Q: A tyrosine sits in the middle of this largely helical site, with nanobody side chains gathered around it. The target is a heme-binding protein from Frankia.

Target sequence: MTVSLEDARRIIAAGERYAIHLGQPVNLAVVDHAGILVAHVRMDNARLGTVDISVDRACAARASALPSRLVNHTGGELGGGEPGDDGWFRPSSAAGSGLTGAVPLWRNGLIVGAVGVSGGPTPHDEAIARAAAAAY

Starting nanobody: QVQLQESGGGLVQAGGSLRLSCAASGSITTKSIDGWYRQAPGKQRELLASIFSDGYTFYADSVKDRFTISRDNAKNTVYLQINSLKPEDTAVYYCNSLELLRDGNFQDYWGQGTQVTVSS

Backbone model:
Amino acid sequence: MTVSLEDARRIIAAGERYAIHLGQPVNLAVVDHAGILVAHVRMDNARLGTVDISVDRACAARASALPSRLVNHTGGELGGGEPGDDGWFRPSSAAGSGLTGAVPLWRNGLIVGAVGVSGGPTPHDEAIARAAAAAY
Amino acid sequence: QVQLQESGGGLVQAGGSLRLSCAASGSITTKSIDGWYRQAPGKQRELLASIFSDGYTFYADSVKDRFTISRDNAKNTVYLQINSLKPEDTAVYYCNSLELLRDGNFQDYWGQGTQVTVSS
């Protein structure tokens, strides 16, 4: 099972509405269970150069198969293996926030895709991604 | 359907602390984003902190070192701990709940506000 275009449109709409609520224009991308782009929206006035970042974040979140958090130099909620530059979060050794701007999408315990957001400070991007994923 | 009521405001000296409470009447059965805002006279309402139904918290840069948002699901209540208060923090504080709907819309609920006054 994978995320549908209909679901992707709903996910993006929710994220976009929350981004408007925050006053933060962004790019939002949804990828399927295979990491292939399903839908992408660039909001008016979103910072240039963040289109690819939103897609990359969605792909990374899918690839990690972790709960909601990916960071370049910190990890998510689940403990991982040894330290490295693979993007895994390790709570005992990490100094960062655990924010990634992307959220994997799950159905019945299986990964079906991910949503990635980019355009503002990472905390804003993370909040928007979570609002988007909530519509799934 | 859902009604929010703030409490815990009042007059406090600079350097003091208050805990604001936002009690919700009714049951929220969908995902939500709950938040605290404030509005000083003549200024726009500003977001201070949000807490998502999954426990994720988000803070405005201006307050992230002094304010803490939390939720007690058993009491259906969201709290804002506001520490190291300054006269600039004087405002009406509002709680808000955004109920996220499956179709991509959300329902917006606001409390009536509670006054916080910080004396020098």
């Amino acid at each position: 099972m994978t995320v549908s275009l209909e679901d992707a449109r709903r996910i993006i709409a929710a994220g976009e509405r929350y981004a408007i609520h925050l006053g933060q224009p962004v790019n939002l991308a949804v990828v399927d269970h295979a990491g292939i782009l399903v839908a992408h929206v660039r909001m008016d006035n979103a910072r240039l150069g963040t289109v690819d970042i939103s897609v990359d974040r969605a792909c990374a979140a899918r690839a990690s198969a972790l709960p909601s958090r990916l960071v370049n130099h910190t990890g998510g909620e689940l403990g991982g293996g040894e330290p490295g530059d693979d993007g895994w979060f390790r709570p005992s050794s990490a100094a960062g926030s655990g924010l990634t701007g992307a959220v994997p999408l799950w159905r019945n315990g299986l990964i079906v895709g991910a949503v990635g957001v980019s355009g503002g400070p990472t905390p804003h991007d993370e909040a928007i991604a979570r609002a988007a994923a909530a519509a799934y | 359907q859902v009604q929010l009521q703030e409490s815990g405001g009042g007059l406090v000296q600079a350097g003091g602390s208050l805990r604001l409470s936002c009690a919700a009447s009714g049951s929220i059965t969908t995902k939500s984003i709950d938040g605290w805002y404030r509005q000083a006279p003549g200024k726009q309402r500003e977001l201070l902190a949000s807490i998502f139904s999954d426990g994720y918290t988000f803070y405005a840069d201006s307050v992230k070192d002094r304010f803490t948002i939390s939720r007690d699901n058993a009491k259906n209540t969201v709290y804002l701990q506001i520490n190291s208060l300054k006269p600039e923090d004087t405002a009406v504080y509002y709680c808000n709940s955004l109920e996220l709907l499956r179709d991509g819309n959300f329902q917006d609920y606001w409390g009536q506000g509670t006054q916080v006054t910080v004396s020098s």

How do the two meet?

A: The structures are computer models, and every effect on binding is predicted from them rather than measured. Numbering is sequential along each chain, with no antibody scheme.

That tyrosine is the target's Y18, and the binder's I33, F52 and L98 lie against it. CDR1 reaches the target's A131 and A134, while CDR2 extends over P123, H124, E126, A127 and R130. CDR3 spans the target's R10, R17 and C-terminal end, and the binder's framework residue Y37 hydrogen-bonds to the target's H21. Each variant is made from, and compared with, the best design so far, called the template.

Q: What is the impact of R102T on the binding strength of this nanobody?

A: Predicted binding strength is essentially unaffected, so the starting design remains the template. In CDR3, R102 makes a backbone hydrogen bond to the target's R10 and also bonds to the backbone of Y136. Threonine loses both and only grazes R10. The binder's K31 gains a hydrogen bond to the backbone of the target's A134, which may offset the loss.

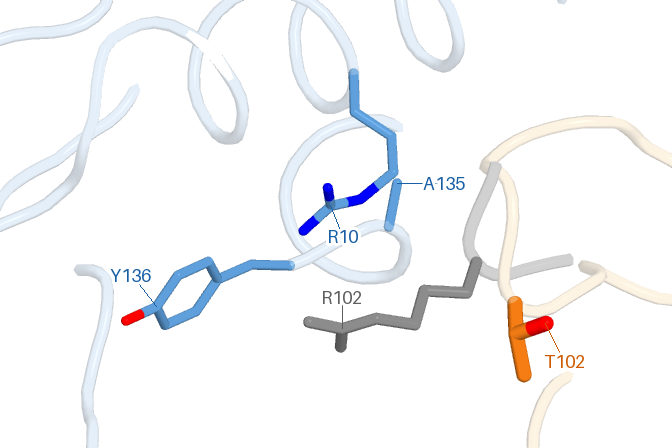
R102T is shown with the old side chain in gray, the new one in orange and the target's R10, A135 and Y136 in blue. Dashes in these pictures mark polar contacts in a single prediction; a bond that most other predictions lack is treated as absent in the text.

Q: After K31L, how well does the nanobody bind?

A: Less well than before, by prediction, so lysine stays. K31, in CDR1, rests against the target's A134, which leucine hardly reaches. Lysine's long, flexible chain may cover a distance that the shorter, branched leucine cannot.

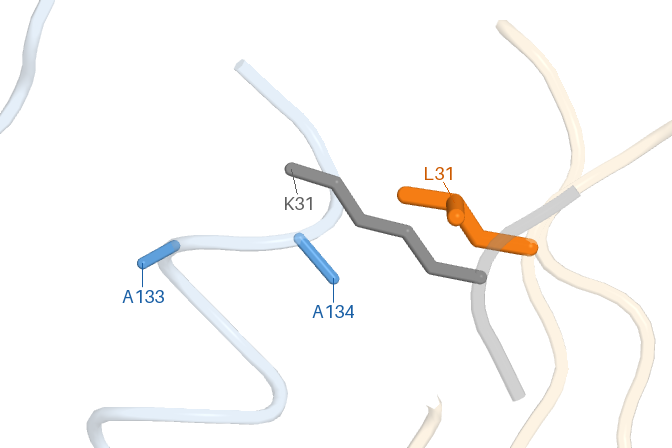
K31L is shown beside the target's A133 and A134.

Q: Does R102K make it a better binder?

A: No, it is predicted to be much the same, and the template is unchanged. Lysine keeps the positive charge but gives up the hydrogen bonds to the target's R10 and Y136, leaving a faint touch on R10. Together with the threonine result, this suggests those bonds contribute little.

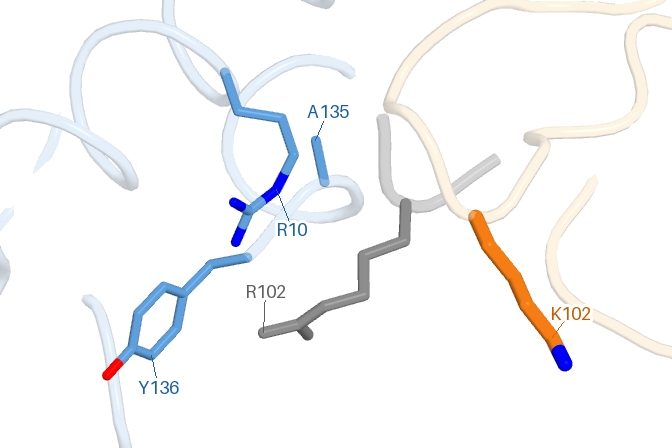
R102K is shown with the target's R10, A135 and Y136.

Q: How does N105Q affect binding strength?

A: Computed binding strength decreases, and asparagine is kept. N105, in CDR3, lies against the target's R17 and hydrogen-bonds to it, whereas glutamine finds no stable contact. The amide is the same, so the extra methylene probably carries it out of position. Elsewhere, the binder's F58 picks up the target's L22, and its K31 leaves A134.

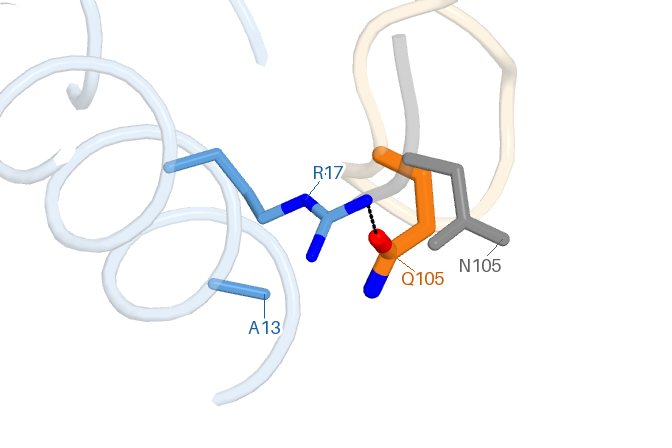
N105Q is shown near the target's A13 and R17.

Q: With D54Q in place, how well does it bind?

A: Far less well, according to the prediction, so the mutation is dropped. D54, in CDR2, forms a salt bridge with the target's R130. Glutamine is neutral and longer, and the variant cannot be placed on the target with confidence. Losing the charge pair is a likely cause, though there are no dependable new contacts to check that against.

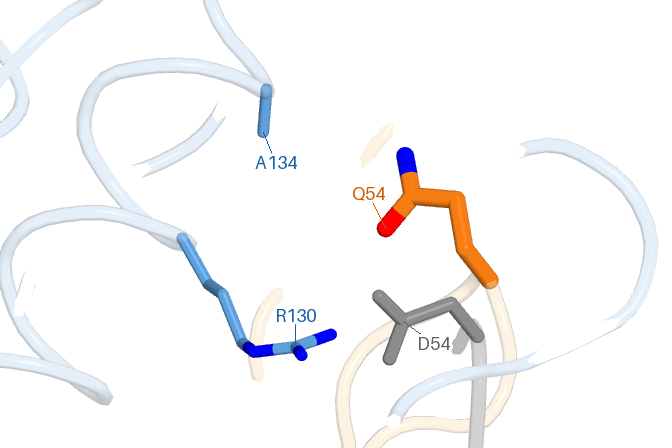
D54Q is shown with the target's R130 and A134.

Q: Is it a better binder with S50Y?

A: No, it is predicted to be a far worse one, and serine stays. S50, in CDR2, only brushes the target's Y18. With tyrosine there, the complex has no reliable modelled arrangement. A plausible reading is that the space beside Y18 cannot take a ring: a lightly touching residue does not necessarily have room to grow.

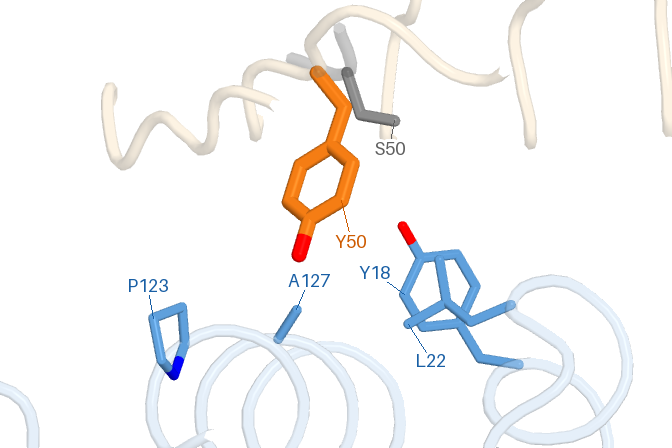
S50Y is shown among the target's Y18, L22, P123 and A127.

Q: What does Y56T do to binding strength?

A: It lowers the predicted strength, so the template keeps its tyrosine. Y56, in CDR2, spreads across the target's L99, E126, A127 and R130. A broad ring can cover both hydrophobic residues and the carbon stems of charged ones. Threonine is presumably too small for that, although how this variant sits is uncertain.

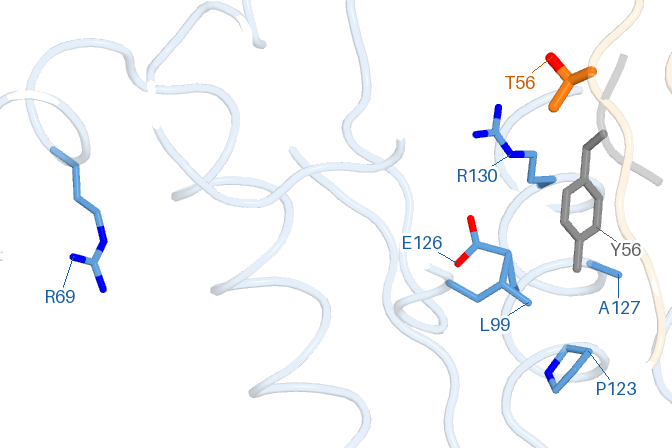
Y56T is shown with the target's R69, L99, P123, E126, A127 and R130.

Q: After I33M, how well does it bind?

A: It is expected to bind less well, and isoleucine stays. I33, in CDR1, nestles against the target's Y18 and A131. Methionine is also hydrophobic, but the variant yields no trustworthy binding geometry. The compact, branched shape of isoleucine may matter as much as its nonpolar character.

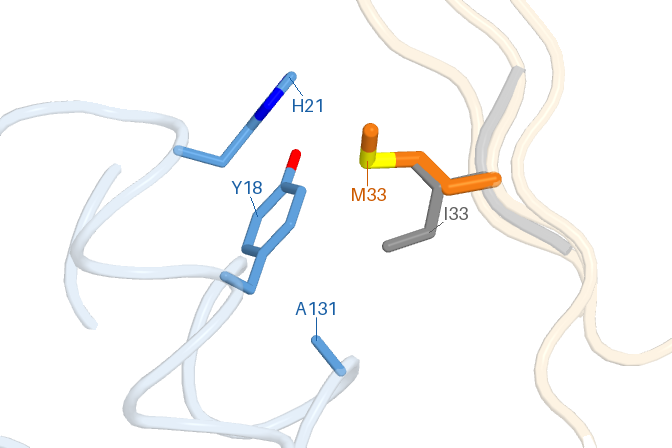
The I33M variant is laid onto the earlier design's pose, with the target's Y18, H21 and A131.

Q: Does L100V make it a better binder?

A: Yes, by prediction it does, and this variant becomes the template. L100, in CDR3, contacts the target's A134, while valine lies against both A134 and A135. Alanines make a low, flat helix surface, which a shorter side chain may let the loop approach more closely. The binder's K31 also gains a hydrogen bond to the backbone of the target's Y136.

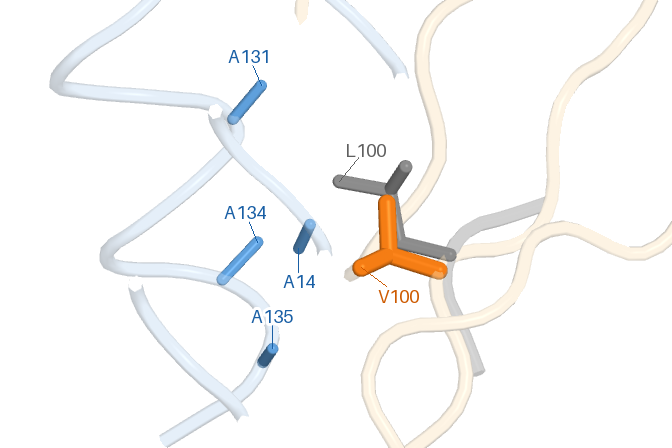
L100V is shown with the target's A14, A131, A134 and A135.

Q: What is the impact of F58L?

A: Predicted binding strength increases, so the template becomes F58L/L100V. Before the change, F58 in CDR2 touches the target's L22, P123, H124 and A127. Leucine keeps all but A127. Elsewhere, the binder's D54 and F106 gain packing against the target's R130 and A14 respectively, while its F52 loses A131 and its Y56 loses L99. These mixed changes do not clearly explain the gain, though a smaller hydrophobic side chain may fit this patch more easily.

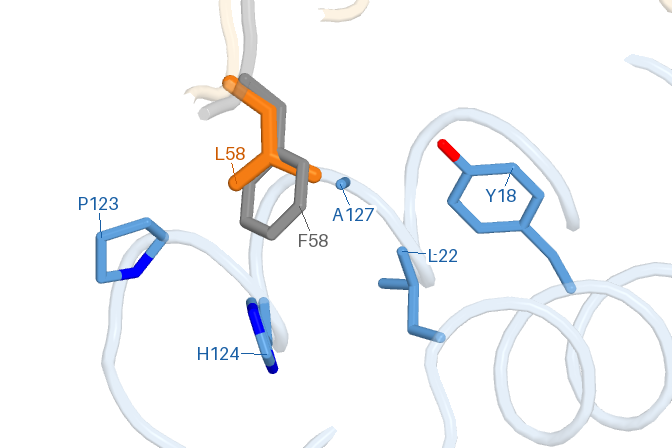
F58L is shown with the target's Y18, L22, P123, H124 and A127.

Q: After F106L, how well does it bind?

A: Probably better than before, the prediction says, and F58L/L100V/F106L is now the template. F106, in CDR3, lies against the target's A14, R17 and Y18, and leucine keeps R17 and Y18. The binder's G104 now forms a backbone-to-backbone hydrogen bond with A14, and its L98 gains contact with the target's H21. Removing the ring may give the loop room to settle against the helix.

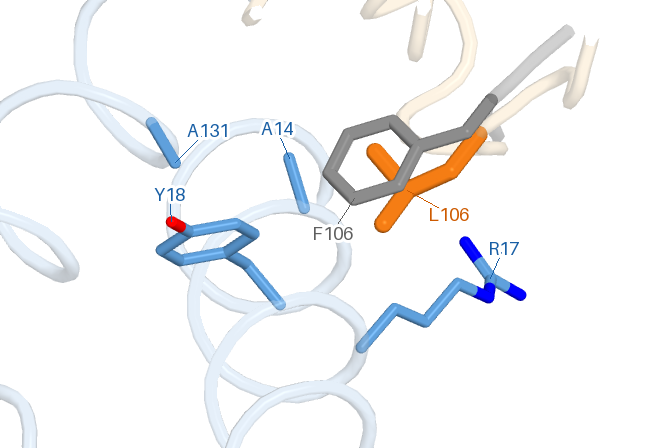
F106L is shown with the target's A14, R17, Y18 and A131.

Q: Does D54E make it a better binder?

A: No, the predicted binding is about the same, so aspartate stays. Glutamate preserves the salt bridge with the target's R130. It is about as long as glutamine, which fares so poorly on the starting template, so charge appears to matter more than length here.

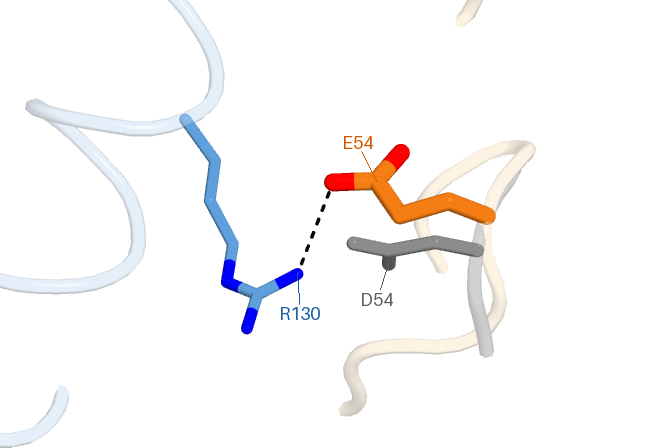
D54E is shown beside the target's R130.

Q: How does R102S affect binding strength?

A: Computed binding strength is practically unaffected, and the template stands. Here R102 has just its backbone hydrogen bond to the target's R10, and serine merely skims R10 and A135. With threonine, lysine and serine all tolerated, the position seems to need neither length nor charge.

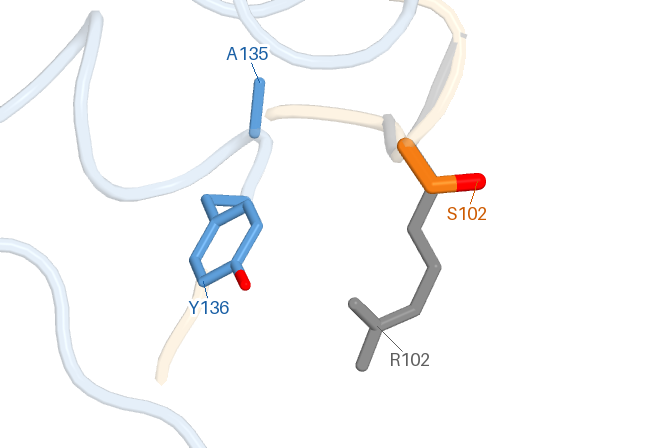
R102S is shown with the target's A135 and Y136.

Q: With L101F, how well does it bind?

A: It is expected to bind about as well as before, so leucine is retained. Either side chain at this CDR3 position makes only glancing contact with the target's A135, so the ring probably has little to press against. The backbone bond between the binder's G104 and the target's A14 disappears without an evident penalty, which cautions against crediting that bond alone for the F106L gain.

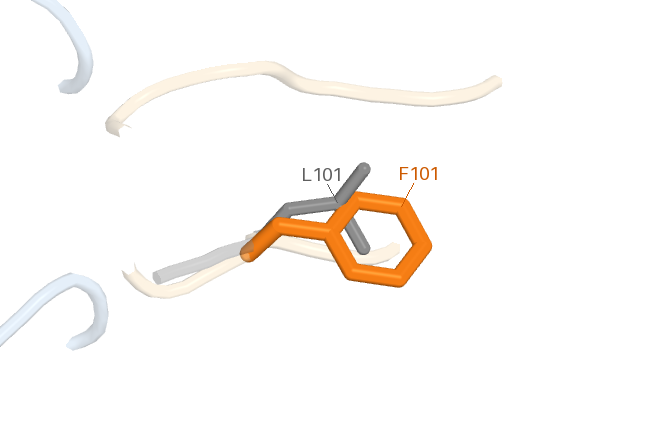
L101F is shown with no target residue close enough to be drawn.

Q: Is it a better binder with D103W?

A: No, a far worse one in the prediction, and the mutation is not kept. D103, in CDR3, sits at the edge of contact with the target's R10 and R17, while tryptophan lies against R10. That added contact does not explain the drop. Aspartate may offer a favorable charge near the arginines even without a salt bridge, or it may help shape the loop.

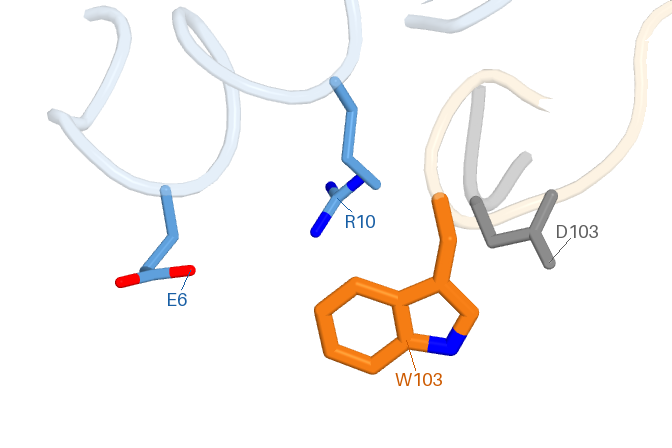
D103W is shown with the target's E6 and R10.

Q: What does G104F do to binding strength?

A: Predicted binding strength falls sharply, so glycine stays. In CDR3, G104 uses its backbone to hydrogen-bond to the target's R17 and to the backbone of A14. Phenylalanine loses these bonds and leans on R10 and A135 instead.

The change spreads. The binder's V100 leaves the target's A135, its N105 loses the bond to R17, and its L106 trades Y18 for A14. Its L47 gains contact with the target's L22, and its S50 a hydrogen bond to Y18. Having no side chain probably lets glycine bring the loop close to the helix, and a ring seems to shift the whole fit.

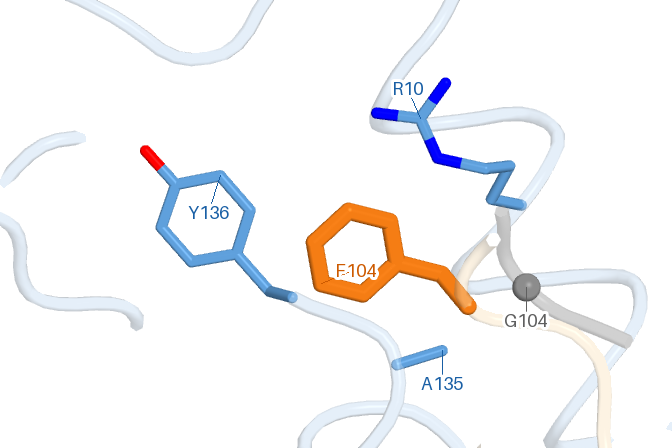
G104F is shown with the old binder laid onto the new pose, beside the target's R10, A135 and Y136.

Q: After D103Y, how well does it bind?

A: Far less well, by prediction, and the template is unchanged. Like tryptophan, tyrosine rests on the target's R10, replacing aspartate's light touch on R10 and R17. Both mutations remove a negative charge and add a bulky ring, so they cannot tell us which change does the harm.

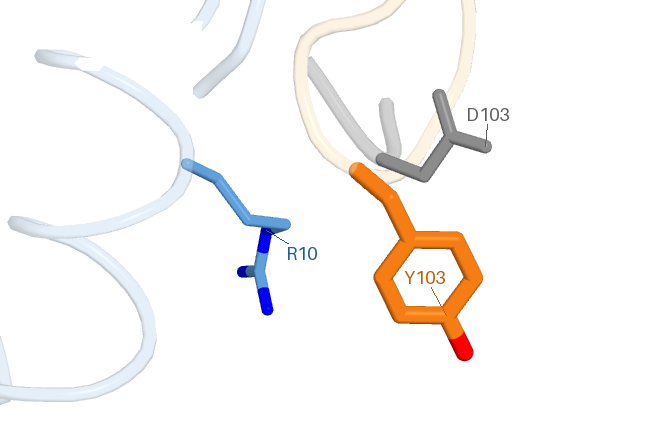
D103Y is shown beside the target's R10.

Q: Does L58Y make it a better binder?

A: No, it is predicted to be a worse one, and leucine stays. L58, in CDR2, contacts the target's L22, P123 and H124. Tyrosine keeps P123 and H124 and adds a hydrogen bond to H124, but loses L22. Phenylalanine reaches L22 and still trails leucine, so the likelier lesson is that this patch suits a compact aliphatic group better than a ring.

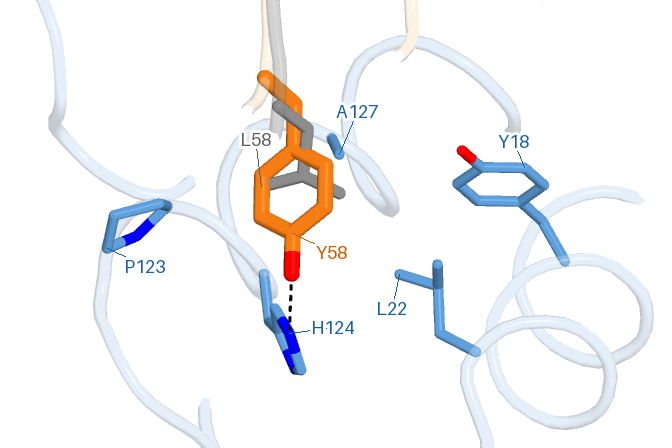
L58Y is shown with the target's Y18, L22, P123, H124 and A127.

Q: Which design comes out best overall?

A: F58L/L100V/F106L, which is predicted to bind far better than the starting nanobody and has a confidently modelled interface.

Its sequence: QVQLQESGGGLVQAGGSLRLSCAASGSITTKSIDGWYRQAPGKQRELLASIFSDGYTLYADSVKDRFTISRDNAKNTVYLQINSLKPEDTAVYYCNSLEVLRDGNLQDYWGQGTQVTVSS

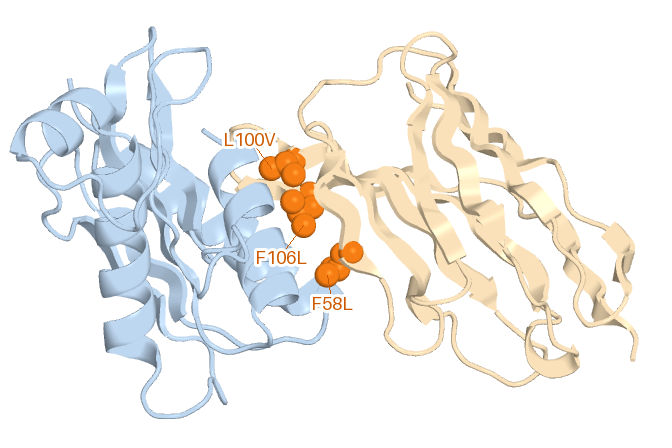
The whole final complex is shown with the target in pale blue, the binder in pale orange and the side chains that differ from the start as orange spheres.

Q: What does this target want from a binder?

A: The predictions favor compact aliphatic side chains against its helices: leucine at binder position 58 for the target's L22, P123 and H124, valine at 100 for A134 and A135, and leucine at 106 for R17 and Y18. Smaller is not favored everywhere, since tyrosine beats threonine at 56 and lysine beats leucine at 31. Beside the target's Y18, they prefer isoleucine at 33 and a small serine at 50. The binder's Y37, F52 and L98 also line the modelled interface, but no variant tests them.

For the target's arginines, the predictions favor an acidic residue at binder position 54 to pair with R130, and the binder's D103, G104 and N105 near R10 and R17. Positions 101 and 102 tolerate the replacements tried. The changes they argue against are removing the charge at 54, lengthening the amide at 105, and putting aromatic rings at 50, 58, 103, 104 or 106, even where a ring adds a contact.